# Nanobody design against a SnoaL-like domain from Raineyella

A phenylalanine on one of the target's helices offers a broad aromatic surface in the middle of this site. Around it lie helical glycines and lysines, neighbouring strands and a loop histidine. The target is a SnoaL-like domain-containing protein from Raineyella, and the binder is a 118-residue nanobody. All structures and changes in binding described here are computed, not measured.

Target sequence: MDISGDLSALFETYSTLLAEGDLDHLARLYVYPAMVIAPHARLVVADQDQTRRFFAGSLKGYAEKGIVASQPAVTWSDQPGRGVAAAYVTFTNLDAEGREVNQEHYCYQLVQIDGWWKIATITPLLA

Starting nanobody: QVQLVESGGGLVQAGGSLRLSCAASGSLSSNSVMGWYRQAPGKERELVAAIQSGGDFTYYADSVKGRFTISRDNAKNTVYLQMNSLKPEDTAVYYCAAFDFIWGEVYWGQGTQVTVSS

Structure prediction before any mutation:
Amino acid sequence: MDISGDLSALFETYSTLLAEGDLDHLARLYVYPAMVIAPHARLVVADQDQTRRFFAGSLKGYAEKGIVASQPAVTWSDQPGRGVAAAYVTFTNLDAEGREVNQEHYCYQLVQIDGWWKIATITPLLA
Amino acid sequence: QVQLVESGGGLVQAGGSLRLSCAASGSLSSNSVMGWYRQAPGKERELVAAIQSGGDFTYYADSVKGRFTISRDNAKNTVYLQMNSLKPEDTAVYYCAAFDFIWGEVYWGQGTQVTVSS
């Protein structure tokens, strides 16, 4: 069974919920606590309210840049054990004419809870 | 291009207070996160506090919770760090930084020295 298909479905759902502004359901795609890990930061995200607040700011940032949609691509994935996964995901951000504005790149660690894949760790891949 | 300029550092007695300011020139998106890092001699740079420019997200390192407060003034394009109950262990160069998840950009200020004497 191909983990890449399951994770692609998760990130398609992620992008749809974000574009619709459905931040309540978007926040449910995470397990809590979750963690943002970057070279200069290790941030604990304690609950759904923190996730909703962050993505409310993200929607404003997208609107400022004319971004109305995002297309995810799982460019690498692995399942090193039952119920745990890792993925690299590229999001292509699109304007209202469907033209690429930019891309975002992330590495994720995920866990399976009651049959559902959820995001546990997020690493933004920066230039 | 965004440039970050810190001010407000200095020498203070233990138990005292300082307020750091970081003025940003240029536009940061609403999803960007601005924060304060510190680096003491011989130590790694560590995140102290962070705030999202357009939302309500905040973060504090455990070592400063209850003592430091981060805030922003969007009209002045400025982020503040109110540092109360200062300890000698808070002595460091404090750097302002901005991180934009949409564009994958990181910007750093030049740093301001904070020295807390016993």

Numbering runs sequentially along each chain rather than by an antibody scheme. Residues belong to the binder unless marked as the target's. Each candidate is made from, and compared with, the parent sequence, meaning the best design so far.

## 1. N31R+F101L+E105R

Asn31 in CDR1 grazes target Phe54, Ser58 and Gly61. In CDR3, Phe101 rests on target Pro124 and Glu105 brushes target Leu126. The complex bearing these replacements is likely far looser than with the parent sequence.

The candidate has no reliable placement on the target. Arginine may be too bulky beside the helix, but its effect cannot be separated from the others.

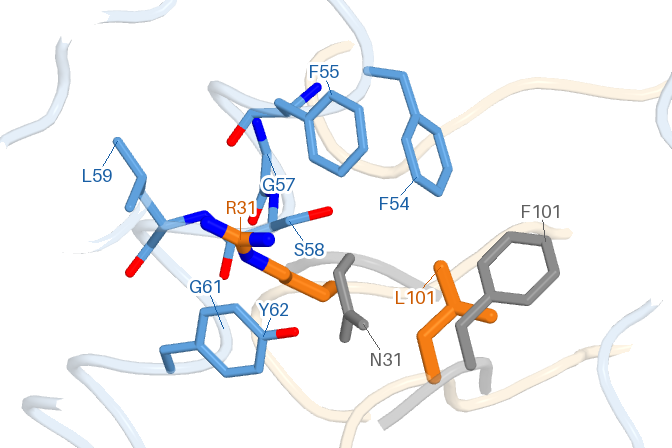
N31R and F101L laid onto the parent's pose near target Phe54, Ser58 and Gly61, with old side chains gray, new ones orange and target residues blue. Throughout, dashed lines are the polar contacts of just the one model drawn; a bond that most other predictions lack is treated as absent in the text.

## 2. N31I+F57I+Y59N

Asn31 lies lightly against the target helix, while in CDR2 Phe57 meets target Phe54 and Tyr59 meets target Leu43. Scored against the target, this variant shows a large predicted loss in affinity.

No dependable pose emerges. Removing both aromatic rings plausibly uncovers the hydrophobic patch, though Ile31 may also contribute.

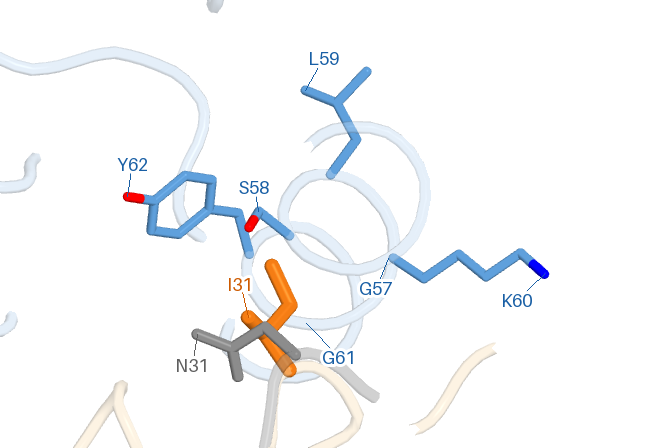
N31I laid onto the parent's pose beside target Gly57, Ser58 and Gly61.

## 3. G55I+F57Y+F99M

Gly55 in CDR2 skims target Gly57, Phe57 lies against target Phe54, and Phe99 in CDR3 contacts target Leu126. The variant should bind much less tightly than the parent sequence.

Its placement is uncertain. A branched side chain at 55 could distort the CDR2 turn, although either aromatic replacement might matter as much.

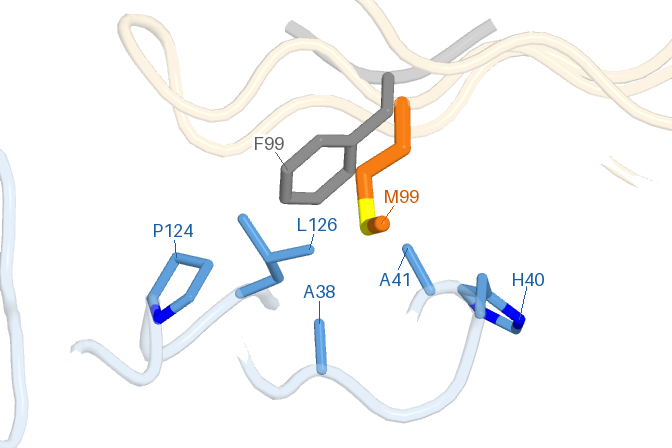
F99M near target His40, Pro124 and Leu126.

## 4. S30A+N31F+F99L

Ser30 in CDR1 touches target Gly61 and hydrogen-bonds to target Glu64. Asn31 sits loosely beside it, and Phe99 leans on target Leu126. The resulting complex is likely far looser than the parent's.

The binder settles into no trustworthy position. Alanine lacks serine's hydroxyl and phenylalanine may crowd the helix, but neither is tested alone.

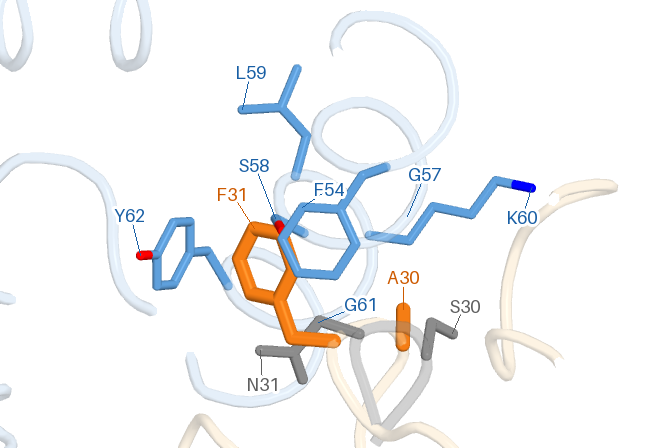
N31F and S30A laid onto the parent's pose along target Gly57, Ser58 and Gly61.

## 5. N31D

Asn31, in slight contact with target Phe54, Ser58 and Gly61, becomes an acid of similar size. The prediction for this variant is essentially no change in affinity, and the parent sequence stays.

Asp31 sits against target Ser58 but comes near the negative charge of target Glu104. Closer contact and repulsion may offset each other.

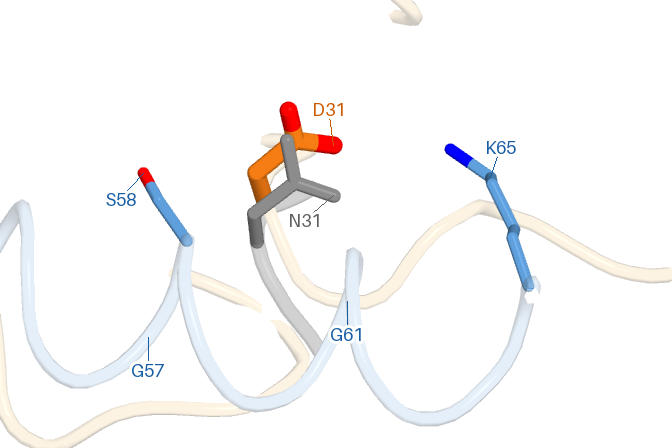
N31D among target Gly57, Ser58, Gly61 and Lys65.

## 6. N31D+W103F+G104T

The same replacement of Asn31 joins two in CDR3, where Trp103 rests on target Asn102 and Gly104 grazes target Leu126 and Ala127. This variant should bind more tightly, and it becomes the parent sequence.

The pose shifts. Asp31 now meets target Gly61 and forms a salt bridge with target Lys65. Phe103 reaches target Ala41 and Leu43, and Thr104 meets target Pro124 and Leu126. Val106 gains target His40 and Ile102 trades target Tyr62 for Pro124, while Phe99 and Phe101 lose their hold on the target's C-terminal end.

Since N31D alone appears neutral, the gain probably depends on the CDR3 replacements, perhaps because they reseat the binder with the acid facing the lysine.

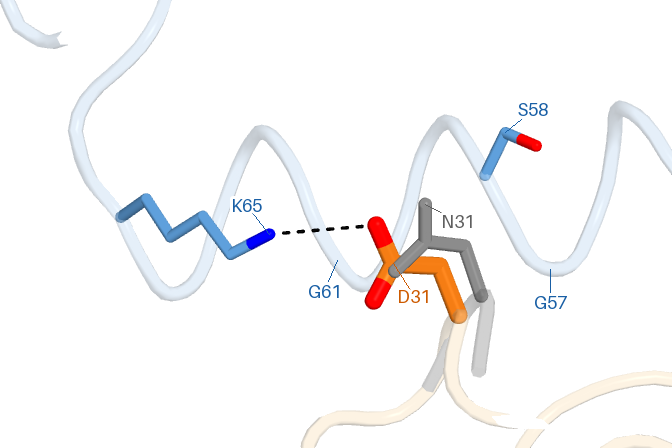
N31D with target Gly57, Ser58, Gly61 and Lys65.

## 7. V106L

Val106, at the end of CDR3, lies against target His40. The complex bearing V106L is likely tighter than the parent's, so the replacement is carried forward.

Leu106 keeps the histidine contact. Ser29 gains a hydrogen bond to target Lys65, Asp31 makes a backbone hydrogen bond with target Gly57, and Phe99 takes over target Pro124 from Ile102 and Thr104. Phe103 leaves target Leu43. Leucine's longer reach may cover the histidine ring better and let the loops resettle.

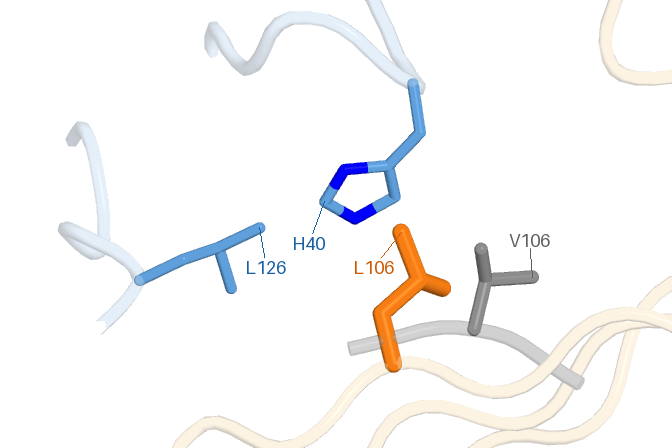
V106L beside target His40 and Leu126.

## 8. D31N+I102L+L106G

Asp31 contacts target Gly57 and Gly61, and Leu106 covers target His40. Ile102 nestles among target Gly61, Tyr62 and Lys65, its backbone hydrogen-bonded to target Asn102. Against the target, this variant shows a predicted loss in affinity.

In a shifted pose, Asn31 meets target Ser58, Leu102 moves to target Val36, Phe54 and Pro124, and Gly106 makes no lasting contact. Phe103 picks up target His40 and Ala41, but Ser29 loses target Lys65 and Phe99 loses target Pro124 and Leu126. The new CDR3 arrangement apparently does not repay what it gives up.

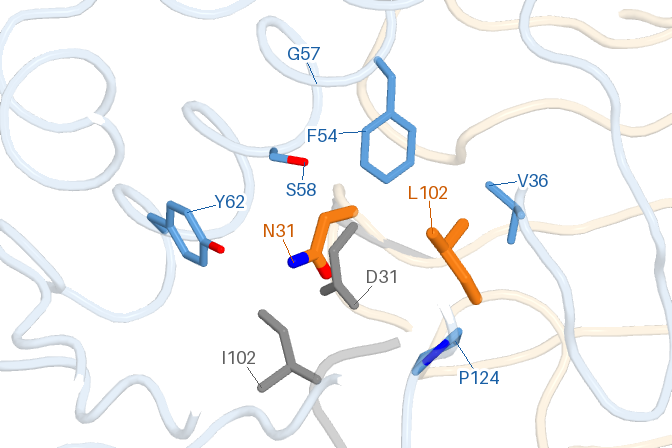
I102L and D31N near target Val36, Phe54, Ser58 and Pro124, with the old binder laid onto the new pose.

## 9. S30A+I102H+F103Y

Ser30 touches target Lys60 and hydrogen-bonds to target Glu64 through side chain and backbone. Ile102 sits by target Tyr62, and Phe103 lies on target Lys65 and Asn102. The variant should bind much less tightly than the parent sequence.

Ala30 keeps target Lys60 but only the backbone bond to Glu64. His102 retains target Tyr62 and hydrogen-bonds to target Glu104, yet loses the bond to target Asn102. Tyr103 merely brushes target Leu126, and Ser29 and Asp31 lose helix contacts. A more polar CDR3 tip may fit poorly, with the missing serine hydroxyl adding to the cost.

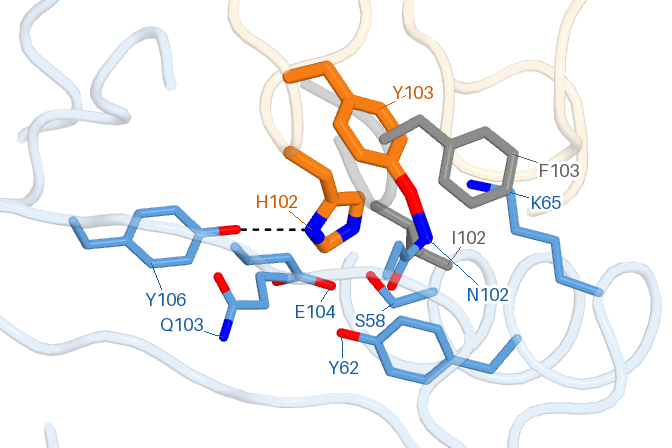
I102H and F103Y near target Tyr62, Lys65, Asn102 and Glu104.

## 10. F57Y+D100N+I102V

Phe57 spans target Leu43, Gln50 and Phe54. Asp100 in CDR3 forms a salt bridge with target Lys65, and Ile102 lies against target Gly61, Tyr62 and Lys65. The complex with these replacements is likely looser than the parent's.

Tyr57 retains only target Phe54, and Asn100 hardly reaches the lysine. Val102 keeps most of isoleucine's contacts, exchanging target Gly61 for Glu104. Phe101 gains target Pro124 and Thr104 gains target Leu126, while Asp31 loses its backbone bond. The missing salt bridge and narrower aromatic contact are plausible causes.

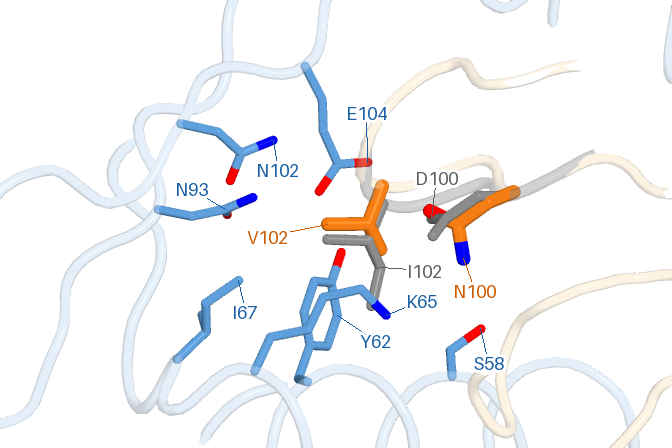
I102V and D100N near target Tyr62, Lys65, Asn102 and Glu104.

## 11. D31N+F57S+F103T

Asp31 lies along target Gly57 and Gly61, Phe57 covers the patch around target Phe54, and Phe103 contacts target Lys65 and Asn102. Scoring this variant predicts a large loss in affinity.

No credible binding mode appears. Small polar side chains probably cannot supply the surface of the two rings, and the charge at 31 disappears as well.

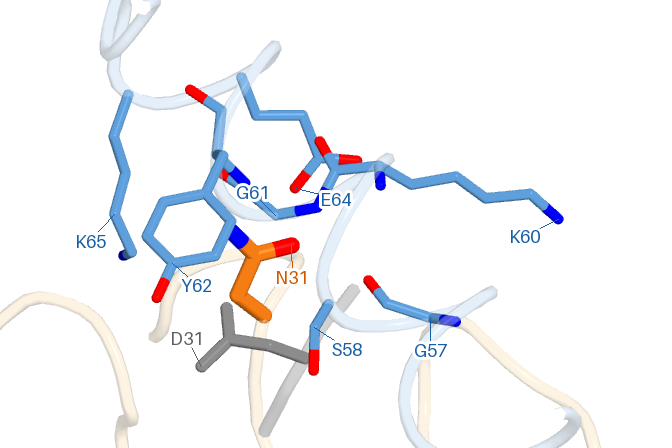
D31N laid onto the parent's pose beside target Gly57, Gly61 and Lys65.

## 12. G55T+F101D+I102V

Gly55 skims target Gly57, Phe101 now rests on target Phe54, and Ile102 adjoins target Tyr62. This variant should bind far less tightly than the parent sequence.

The pose is unresolved. Val102 keeps a defined interface in candidate 10, so suspicion falls more on a charge facing target Phe54 or on branching at 55.

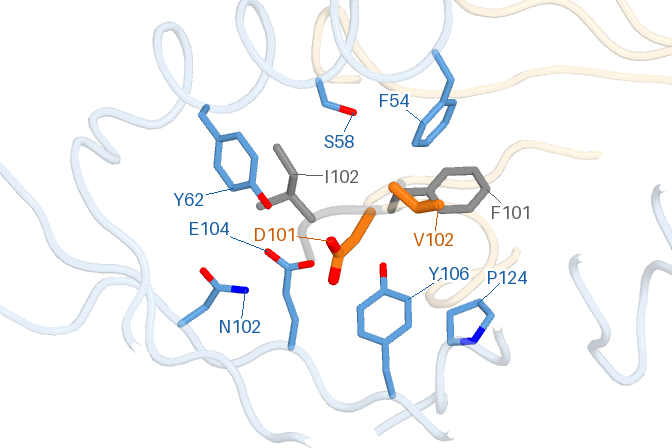
I102V and F101D laid onto the parent's pose near target Phe54, Tyr62 and Glu104.

## 13. Q52A

Gln52 in CDR2 lies against target Phe54 and Gly57 and hydrogen-bonds to the backbone of target Phe54. The complex bearing Q52A is likely far looser than the parent's.

This replacement alone leaves the binder without a reliable pose. Alanine can neither reach as far nor make the side-chain hydrogen bond, which suggests that glutamine anchors CDR2 to the helix.

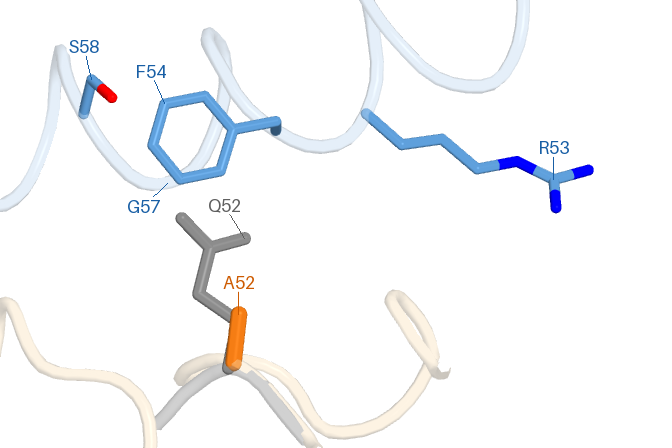
Q52A laid onto the parent's pose near target Arg53, Phe54 and Gly57.

## 14. T58S

Thr58 in CDR2 makes only glancing contact with target Gln50. Variant T58S, scored against the target, shows a large predicted loss in affinity.

Its placement is unreliable, which so slight a contact does not explain. Threonine's branch may help hold the strand between Phe57 and Tyr59 in shape.

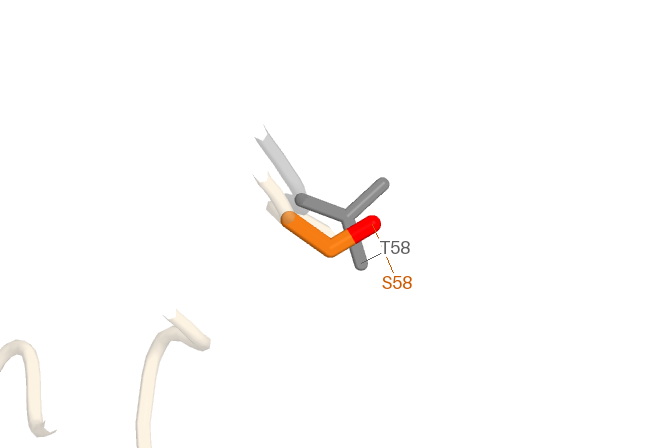
T58S, with no target residue close enough to draw.

## 15. M34T

Met34 in CDR1 makes no lasting contact with the target. The M34T variant should bind much more tightly, and it replaces the parent sequence.

Thr34 also stays clear of the target. Asp31 loses its backbone bond to target Gly57 and Tyr37 its hydrogen bond to target His40, so contacts do not account for the gain. Position 34 usually points into the nanobody core, where a smaller side chain might reposition the loops.

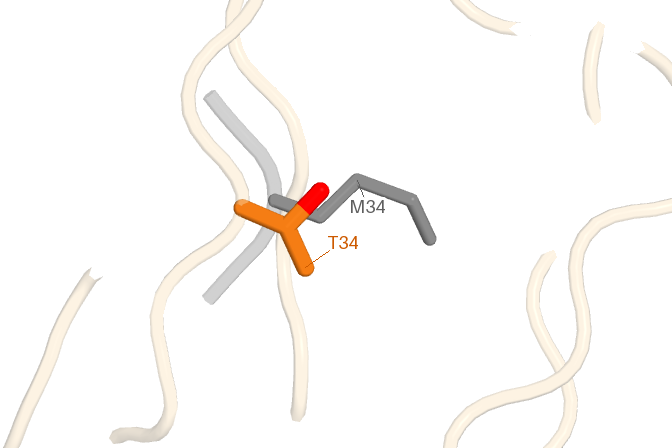
M34T, with no target residue near enough to be shown.

## The resulting design

The best design is candidate 15, carrying N31D+M34T+W103F+G104T+V106L. It has a confidently modelled interface and is predicted to bind far more tightly than the starting nanobody.

Final sequence: QVQLVESGGGLVQAGGSLRLSCAASGSLSSDSVTGWYRQAPGKERELVAAIQSGGDFTYYADSVKGRFTISRDNAKNTVYLQMNSLKPEDTAVYYCAAFDFIFTELYWGQGTQVTVSS

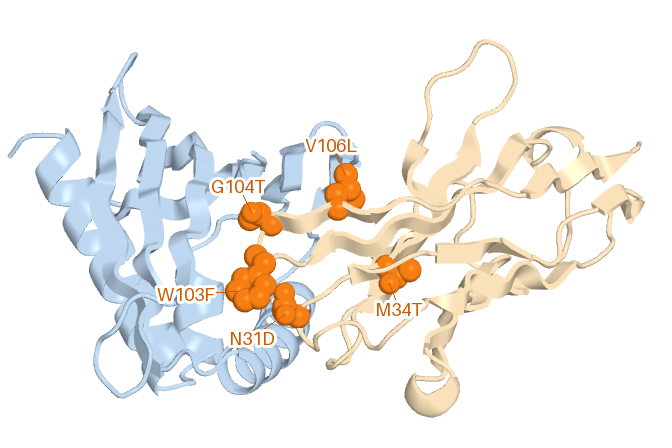
The whole final complex, with the target pale blue, the binder pale orange and side chains that differ from the start as orange spheres.

## What this target wants from a binder

The predictions favor hydrophobic cover over target Phe54 and Leu43, supplied by Val33, Leu47, Phe57, Tyr59 and Phe101, with Gln52 hydrogen-bonding to the helix backbone. Around target His40 they favor Leu106 alongside Tyr37, Phe99 and Trp108, with Phe99 also reaching target Pro124 and Leu126.

Farther along the helix, the preferred partners are small and polar or acidic: Ser30 for target Glu64, and Ser29, Asp31 and Asp100 for target Lys65. The CDR3 tip does best nonpolar, with Ile102 by target Tyr62 and Phe103 on target Lys65 and Asn102. Threonine is favored at 34 and 58, probably for indirect reasons, and accompanies a predicted gain at 104.

The clearest things to avoid are Q52A and T58S, each predicted to be very costly alone. Bulk at 31, branching at 55, polar replacements at 102 or 103, and replacing Phe57, Phe99 or Phe101 also accompany predicted losses, but only in combinations, so those warnings are less certain.